The surface we set our nanobody against was a patchwork of helices, strands and loops, with nonpolar side chains lying among charged ones. It belonged to 2-amino-4-hydroxy-6-hydroxymethyldihydropteridine pyrophosphokinase, a folate biosynthesis enzyme from Pseudomonadota. However believable they sound, the structures and binding effects here were all computed, not measured.

Here was the target: MLLIGIGANLPDREGRMPRHSVTAAIERLRTASSWSVDAVSRLWETAPVPISDQPWYVNAVVAAKTTLGVGEILNSLHDIENDFGRTRNRRWEARILDLDLLAHGPLVCGRDQLREPVVPHPRLAERAFVLLPLAEVAPGWRHPATGETVEAMIARLDPGQICRPLEA

And here was the starting nanobody, numbered sequentially along its chain, as the target was: QVQLVESGGGLVQPGGSLRLSCAASGRIDEFQWINWVRQPPGKGLEWVSGIMPALNLKTYADSVEGRFTIIRDNDKKMVYLQMTSLKTEDTAVYYCARTYGIRGPFEYEGQGTQVTVSS

Computed backbone of the complex, before any changes:
């Protein structure tokens, strides 16, 4: 099972809100020949930290099947990110869309090393905006390195993460 | 907005039992935590228990674990708090509240239901 994280928190070049970029990315992933999409989570929104007038981050998780190796998967995700491009924020140019390889079946690599890629994603177990949409598409999923279920990871999340489904 | 309405409070002796009810006015997202929180006299809000129906996750504060049970009746859109072995320190106004974060932050709109444990 291939698990892909999708995120955006900036307007695109035409000023459209992050939900547009995440929705478009989901459709791009569905039409790619690199994999077969099995499930897509709802869109979720996450409050900025620290709380401010900044746009909320919008996230989703996609479950897919592929015969590609990690390197080919990362190249495909990178190409999609690049097609969405960059926009100017108040500080620097920033990516409009982030695509993360969250997990690829039983694969564990790069942990406790300075080598990329790190699979599963090193921060996945700490983030409500990953775990909640992941539980929607892969209930009962077990982390291949720790054996912990997504349900158990959610139950032990640090309090105070504000992450909720985006209303349609 | 979905409203949550608490009921079932009352006066009970130490060691007694009581069942609180939380009724939802409409559909609740199964990935929301539905929580019981309480406010003892002269104190702030204290989290008691939570349930996330989608994953059948139930959590309890240490002070109530083994004595209280949170229950979801999916057919009736009800959440209950079954309290047993009640102690005087369980005296409080009990509220139910929805959150997407574990144990809060809590926002509540109802009046709550009073539980008084007194000998």
């Amino acid at each position: 099972m291939l698990l892909i994280g999708i995120g955006a928190n900036l307007p695109d070049r035409e000023g459209r809100m992050p939900r547009h970029s995440v929705t478009a990315a989901i459709e791009r992933l569905r039409t790619a020949s690199s994999w077969s999409v099995d499930a897509v989570s709802r869109l979720w929104e996450t409050a900025p930290v620290p709380i401010s007038d900044q746009p909320w981050y919008v996230n989703a998780v996609v479950a897919a099947k592929t015969t590609l190796g990690v390197g080919e998967i990362l190249n495909s995700l990178h190409d999609i990110e690049n097609d969405f491009g960059r926009t100017r924020n108040r500080r620097w140019e920033a990516r409009i869309l982030d695509l993360d390889l969250l997990a690829h079946g039983p694969l564990v690599c790069g942990r406790d090393q300075l080598r990329e890629p790190v699979v599963p994603h090193p921060r996945l177990a700490e983030r409500a905006f990953v775990l909640l949409p992941l539980a929607e598409v892969a209930p009962g999923w077990r982390h291949p390195a720790t054996g912990e279920t997504v349900e158990a990871m959610i139950a032990r999340l640090d309090p105070g993460q504000i992450c909720r489904p985006l209303e349609a | 907005q979905v409203q949550l309405v608490e009921s079932g409070g009352g006066l009970v002796q130490p060691g007694g039992s009581l069942r609180l009810s939380c009724a939802a006015s409409g559909r609740i997202d199964e990935f929301q935590w539905i929580n019981w929180v309480r406010q003892p006299p002269g104190k702030g809000l204290e989290w008691v228990s939570g349930i996330m129906p989608a994953l059948n996750l139930k959590t309890y504060a240490d002070s109530v674990e083994g004595r209280f049970t949170i229950i979801r009746d999916n057919d009736k859109k009800m959440v209950y708090l079954q309290m047993t072995s009640l102690k005087t320190e369980d005296t409080a106004v009990y509220y139910c509240a929805r959150t997407y974060g574990i144990r809060g932050p809590f926002e509540y709109e109802g009046q709550g239901t009073q539980v008084t444990v007194s000998s």

At the outset, binder D29 formed a salt bridge with target R42. Binder F31 rested on target W44, A135 and E136, and binder Y100 lay against target W44, C163, R164 and P165. The binder's L55 and L57 met target E151, with L55 also reaching target A135. Binder I102 covered target A155 and P159, and binder P105 touched target I162. Each design mutated the best nanobody so far, which I'll call the parent sequence.

The first design carried L55K, and it came out behind in the prediction. Leucine had packed against target A135 and E151. You might expect lysine to pair with that glutamate, but the binder could no longer be placed reliably. Perhaps a long, charged side chain was a poor neighbour for the alanine.

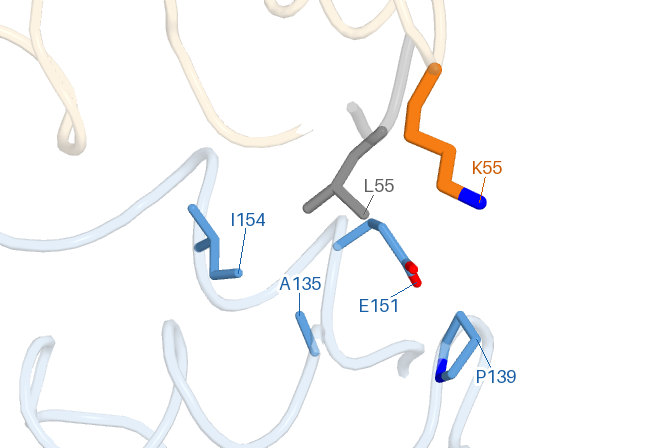
L55K is shown with the old side chain in gray, the new one in orange, and target A135, P139, E151 and I154 in blue. Dashes in these pictures mark polar contacts in a single prediction; the discussion ignores those that don't recur across predictions.

Next came I28L, F31Y and G101L, which together fell behind the parent sequence. Binder F31 had been well engaged, whereas G101 only grazed target Q161 and binder I28 had no lasting contact. No dependable pose emerged, so the contacts couldn't say which mutation mattered.

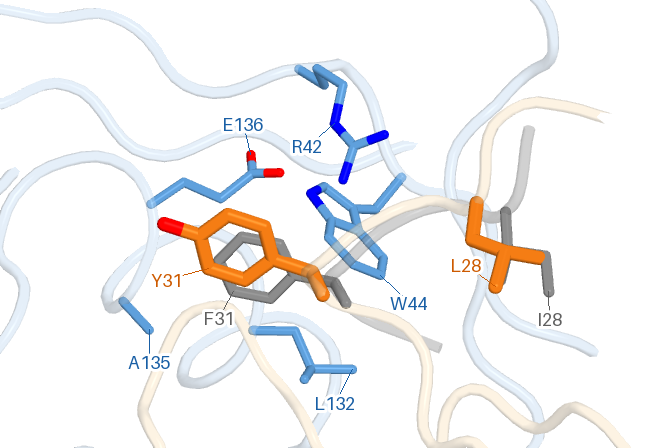
F31Y and I28L appear with target R42, W44, A135 and E136.

With F31M, M52I and L57R, the prediction again put the design behind. These removed the ring beside target W44, branched a side chain that had brushed target L132 and I154, and offered target E151 a positive charge. Any of them might have unsettled the fit, and the binder's placement was uncertain.

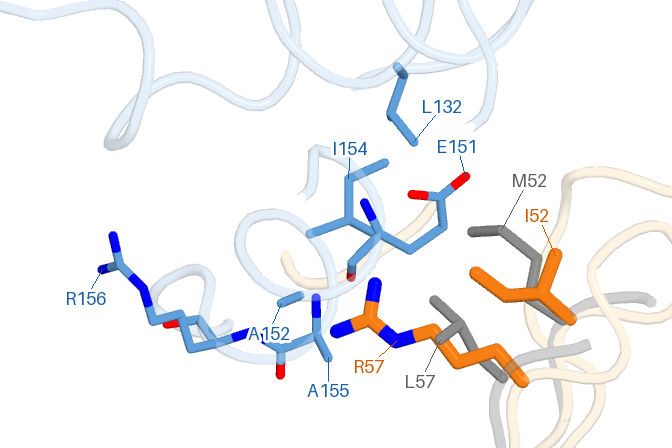
L57R and M52I are laid onto the parent's pose, near target L132, E151 and I154.

The pair Y100W and I102L came out ahead in the prediction. Tryptophan kept target W44, R164 and P165 and traded target C163 for A168. Leucine only skimmed target A155, L157 and P159, a looser contact than isoleucine's, while binder L57 picked up target A155. The broad indole plausibly suited the flat faces of tryptophan, arginine and proline, though neither mutation was tested alone. Both entered the parent sequence.

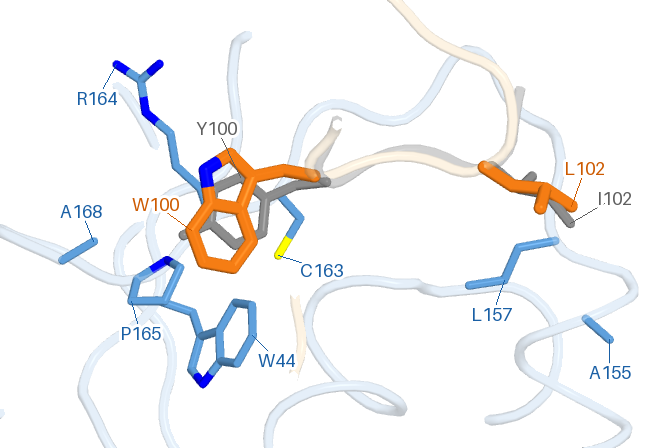
Y100W and I102L are seen against target W44, A155, R164, P165 and A168.

Then M52L, P53L and W100Y landed far behind that new parent. Binder M52 had touched the target lightly and P53 had made no steady contact, while W100 had packed broadly. The complex was too uncertain to interpret, although replacing a proline can reshape a loop even without direct contact.

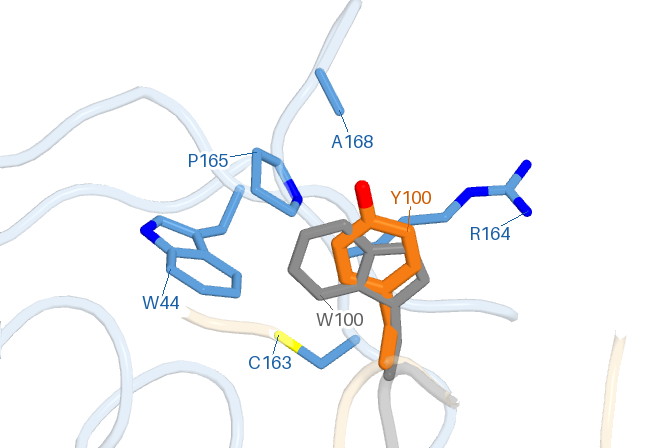
W100Y is overlaid on the parent's pose, beside target W44, R164 and P165.

What about M52Q with L55N? That design came out far behind in the prediction. Polar amides replaced the nonpolar side chains that had met target L132, I154, A135 and E151, and no credible pose remained. Making both positions polar at once may have left too little hydrophobic surface there.

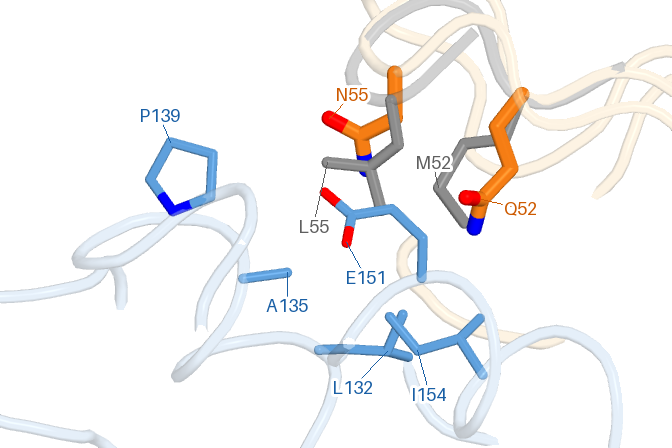
L55N and M52Q are placed on the parent's pose, with target L132, A135, E151 and I154.

F31Y, W100Y and G101L together finished behind. Binder Y31 kept target A135 and E136 but lost target W44, and binder Y100 no longer reached target A168. The new leucine nestled against target A128, L157, P159 and Q161. Meanwhile binder W33 gained target A155, and binder L57 let go of target I154 and A155. Apparently the added packing couldn't offset what the other changes cost.

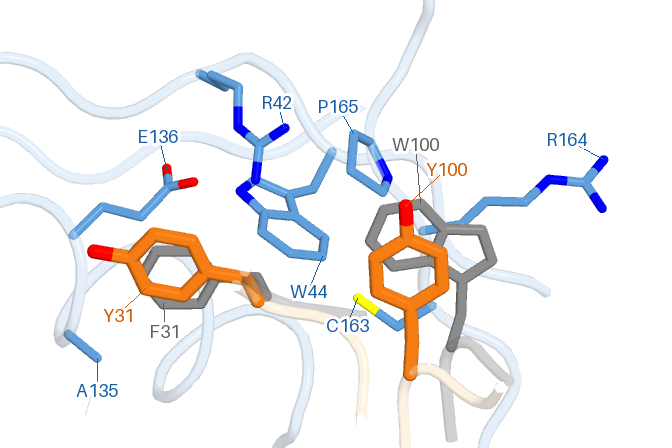
W100Y and F31Y are drawn with target W44, A135, E136, R164 and P165.

Combining M52Y with W100Y left the design far behind in the prediction. A rigid ring replaced the methionine near target L132 and I154, and a smaller ring replaced the indole on target W44. Without a trustworthy pose, their effects couldn't be separated.

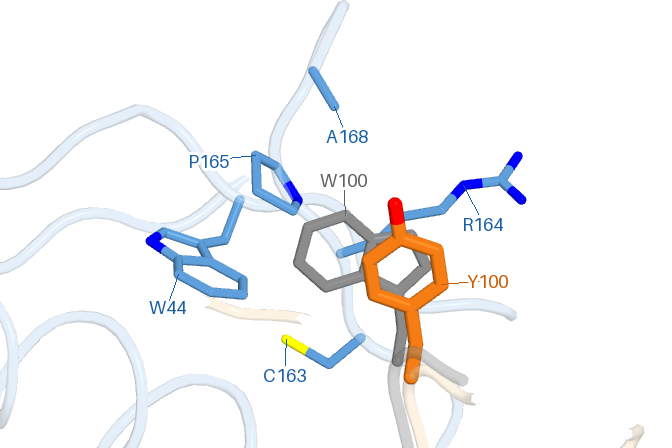
W100Y is superimposed on the parent's pose, facing target W44, C163, R164 and P165.

G101L on its own came out ahead and joined the parent sequence. Where glycine had scarcely met target Q161, leucine packed against target A128, L157 and P159. Binder F31 lost target W44, and binder L57 lost target I154 and A155, so covering this nonpolar patch seemed worth some sacrifice. Recall that the same leucine had lost when accompanied by F31Y and W100Y. That placed the earlier cost on one or both tyrosines.

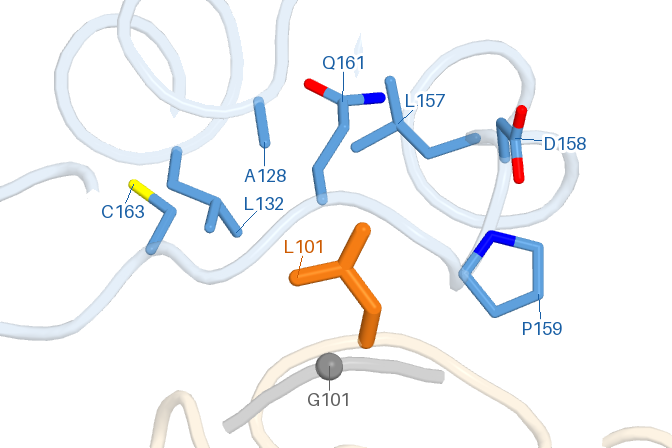
G101L sits among target A128, L157, P159 and Q161.

The prediction placed D29E, F31R and W100L far behind. These lengthened the acid paired with target R42, put a charge beside target A135 and E136, and removed the indole from target W44, R164 and P165. Losing both aromatics was a plausible cause, but no reliable complex was available to check.

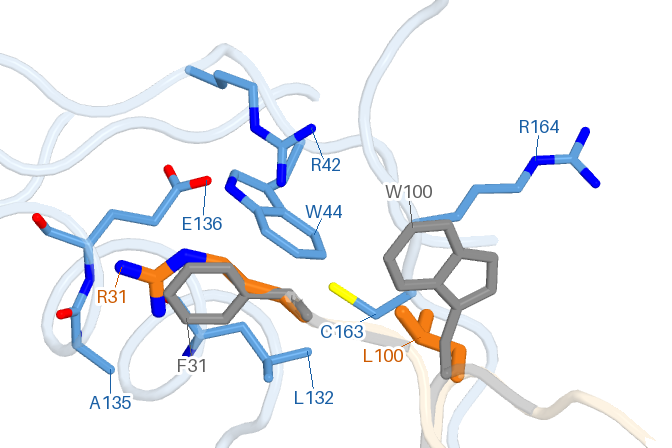
F31R and W100L are mapped onto the parent's pose, near target R42, W44, E136 and R164.

A design with M52W, L57K and L101W also trailed by a wide margin. The leucines had served target E151 and the patch around target L157, while the methionine had made only glancing contact. The new indoles may have been too bulky, or the lysine unwelcome, but the binder's position was unresolved.

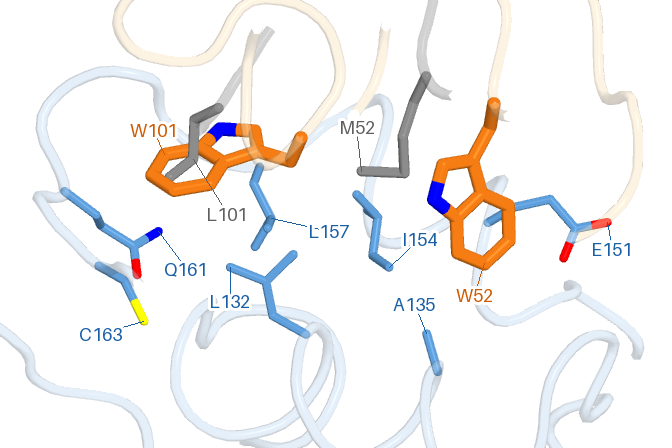
L101W and M52W are shown with target L132, E151, I154, L157 and Q161.

M52I, W100Y and L102I came out far behind in the prediction, with no well-defined pose. The latter two restored the starting residues facing target W44 and A155, and the first altered the light contact with target L132 and I154. Even chemically conservative swaps could be costly in combination.

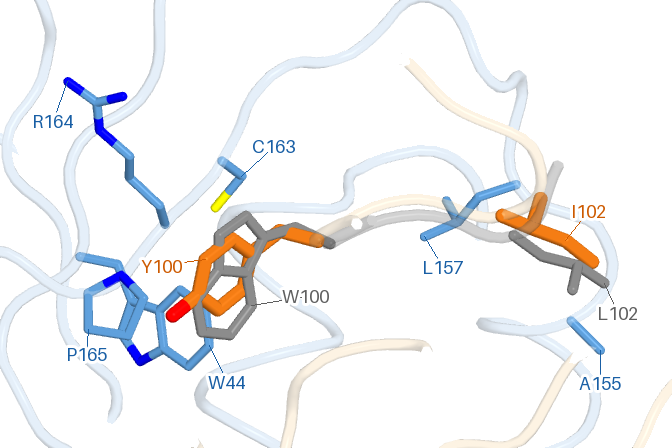
W100Y and L102I appear beside target W44, A155, L157 and R164.

Then came L55F and L57F, which ended far behind. Both rings retained target E151. Binder F55 also kept target A135 and added P139, binder F57 added target A155, and binder W33 gained target I154 and A155. The contacts didn't explain the loss, and they showed that more packing was no guarantee of a better prediction.

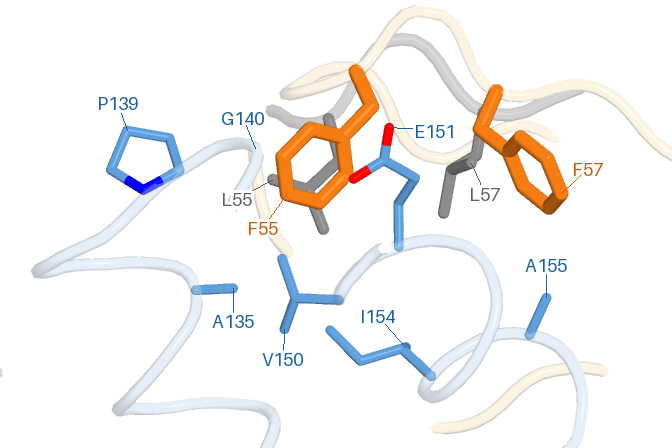
L55F and L57F face target A135, P139, E151, I154 and A155.

M52Y alone came out behind. Tyrosine exchanged methionine's faint contact with target L132 and I154 for packing against target E151, and binder L55 lost target A135. One reading was that the ring and the leucine competed for room.

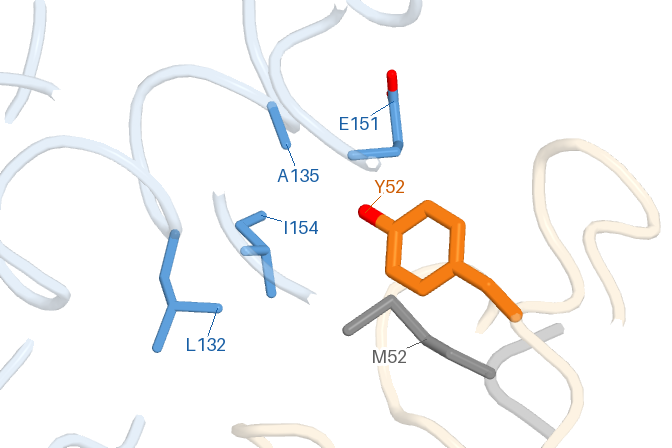
M52Y is drawn with target L132, A135, E151 and I154.

Taken together, M52Y, L55N and L101Y came out ahead in the prediction and gave us a new parent sequence. The pose shifted. Binder Y52 and N55 both rested on target E151, without leucine's old contact with target A135. Binder Y101 gave up target P159, packed against target A128, L132, L157 and Q161, and hydrogen-bonded to that glutamine's backbone. Binder R103 took over target P159, and binder W33 gained target A155.

Notice that M52Y had lost alone, and L55N had lost alongside M52Q. The smaller asparagine may have accommodated the ring, or the shifted pose may have suited both. The gain belonged to the combination.

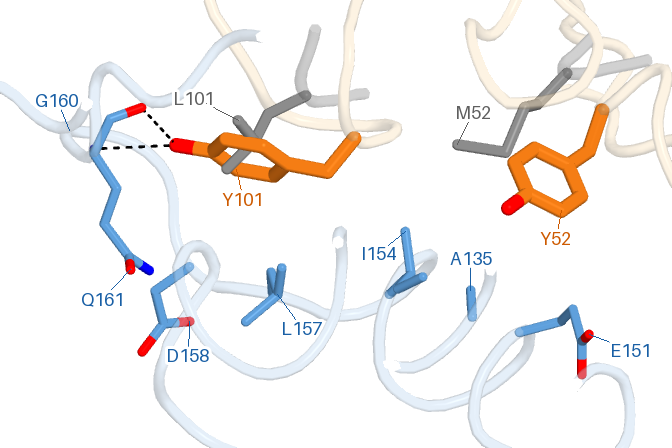
L101Y and M52Y are seen with target E151, I154, L157 and Q161.

P53L, Y101L and P105H moved ahead of that parent, and all were carried forward. Binder L53, like the proline before it, had no persistent contact, and binder H105 lost proline's slight touch on target Q161 and I162. Binder L101 kept only target A128 and L157, surrendering the hydrogen bond. The contacts offered no explanation, though replacing the prolines might have let the loops settle differently.

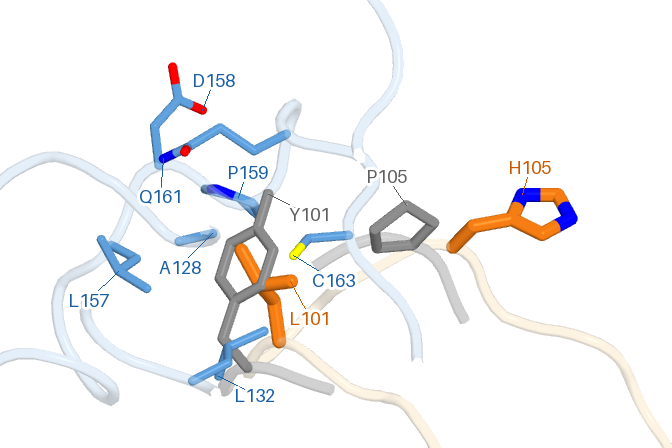
Y101L and P105H appear with target A128, L157, P159 and Q161.

With W33V, N55K and R103W, the design dropped far behind in the prediction. Binder W33 had covered target I154 and A155, binder N55 had met target E151, and binder R103 had leaned on target P159. Valine probably lacked the indole's reach, and lysine at 55 had lost before, but the uncertain pose left the cause open.

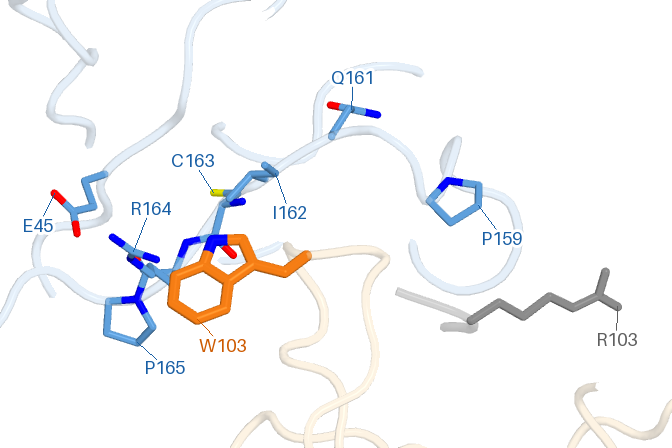
R103W is laid over the parent's pose, near target P159, Q161 and I162.

N55Y, W100V and R103L came out far behind as well. They altered the partners of target E151, of target W44, R164 and P165, and of target P159, and the binder found no convincing placement. Shrinking W100 was a reasonable suspect, though it wasn't isolated.

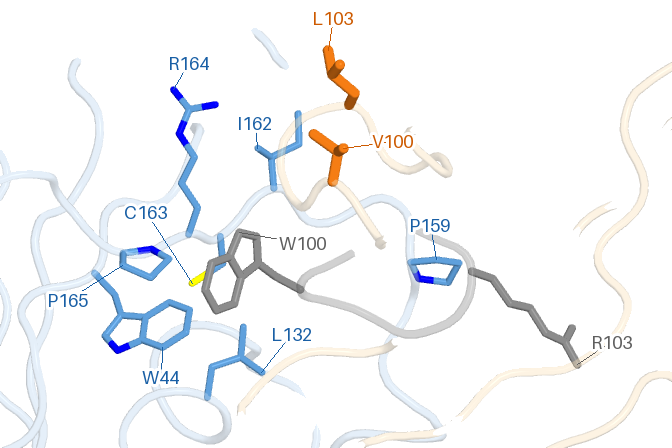
W100V and R103L are set on the parent's pose, with target W44, P159, R164 and P165.

The best design overall therefore carried M52Y, P53L, L55N, Y100W, G101L, I102L and P105H. It came out far ahead of the start in the prediction, with a confidently modelled interface.

Its sequence was: QVQLVESGGGLVQPGGSLRLSCAASGRIDEFQWINWVRQPPGKGLEWVSGIYLANNLKTYADSVEGRFTIIRDNDKKMVYLQMTSLKTEDTAVYYCARTWLLRGHFEYEGQGTQVTVSS

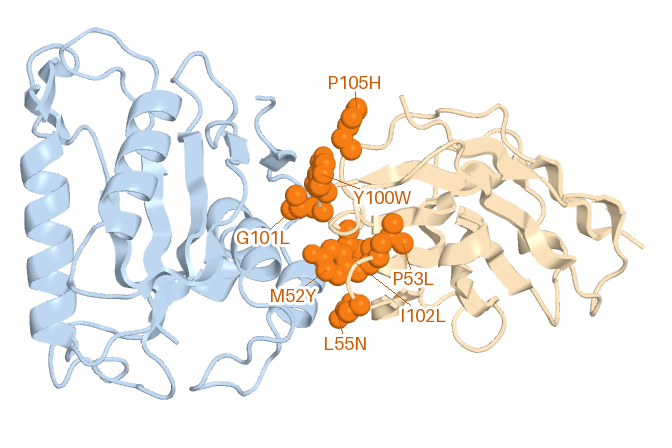
The whole final complex shows the target in pale blue, the binder in pale orange, and the side chains changed from the start as orange spheres.

So what did this target want? The predictions favored tryptophan at binder position 100, against target W44, R164 and P165. Every design that replaced it fell behind, though always with other mutations present. At binder position 101 they favored a hydrophobic side chain reaching target A128 and L157. Leucine in place of glycine was the one gain shown in isolation, and tyrosine also served in combination.

Around those positions, the favored binder kept an acid at 29 for target R42, phenylalanine at 31 for target A135 and E136, and tryptophan at 33 for target I154 and A155. Its L102 and R103 packed against target A155 and P159, respectively. Target E151 was met by neutral side chains, the binder's Y52, N55 and L57, with the first two succeeding only when introduced together, alongside a change at 101.

The predictions went against designs with positive charges at binder 55 or 57, despite the nearby glutamate, and against phenylalanines at both. They also disfavored every combination that replaced binder F31 or W33. They favored keeping those aromatic contacts, covering the nonpolar patch around target L157, and choosing the residues around target E151 as a group.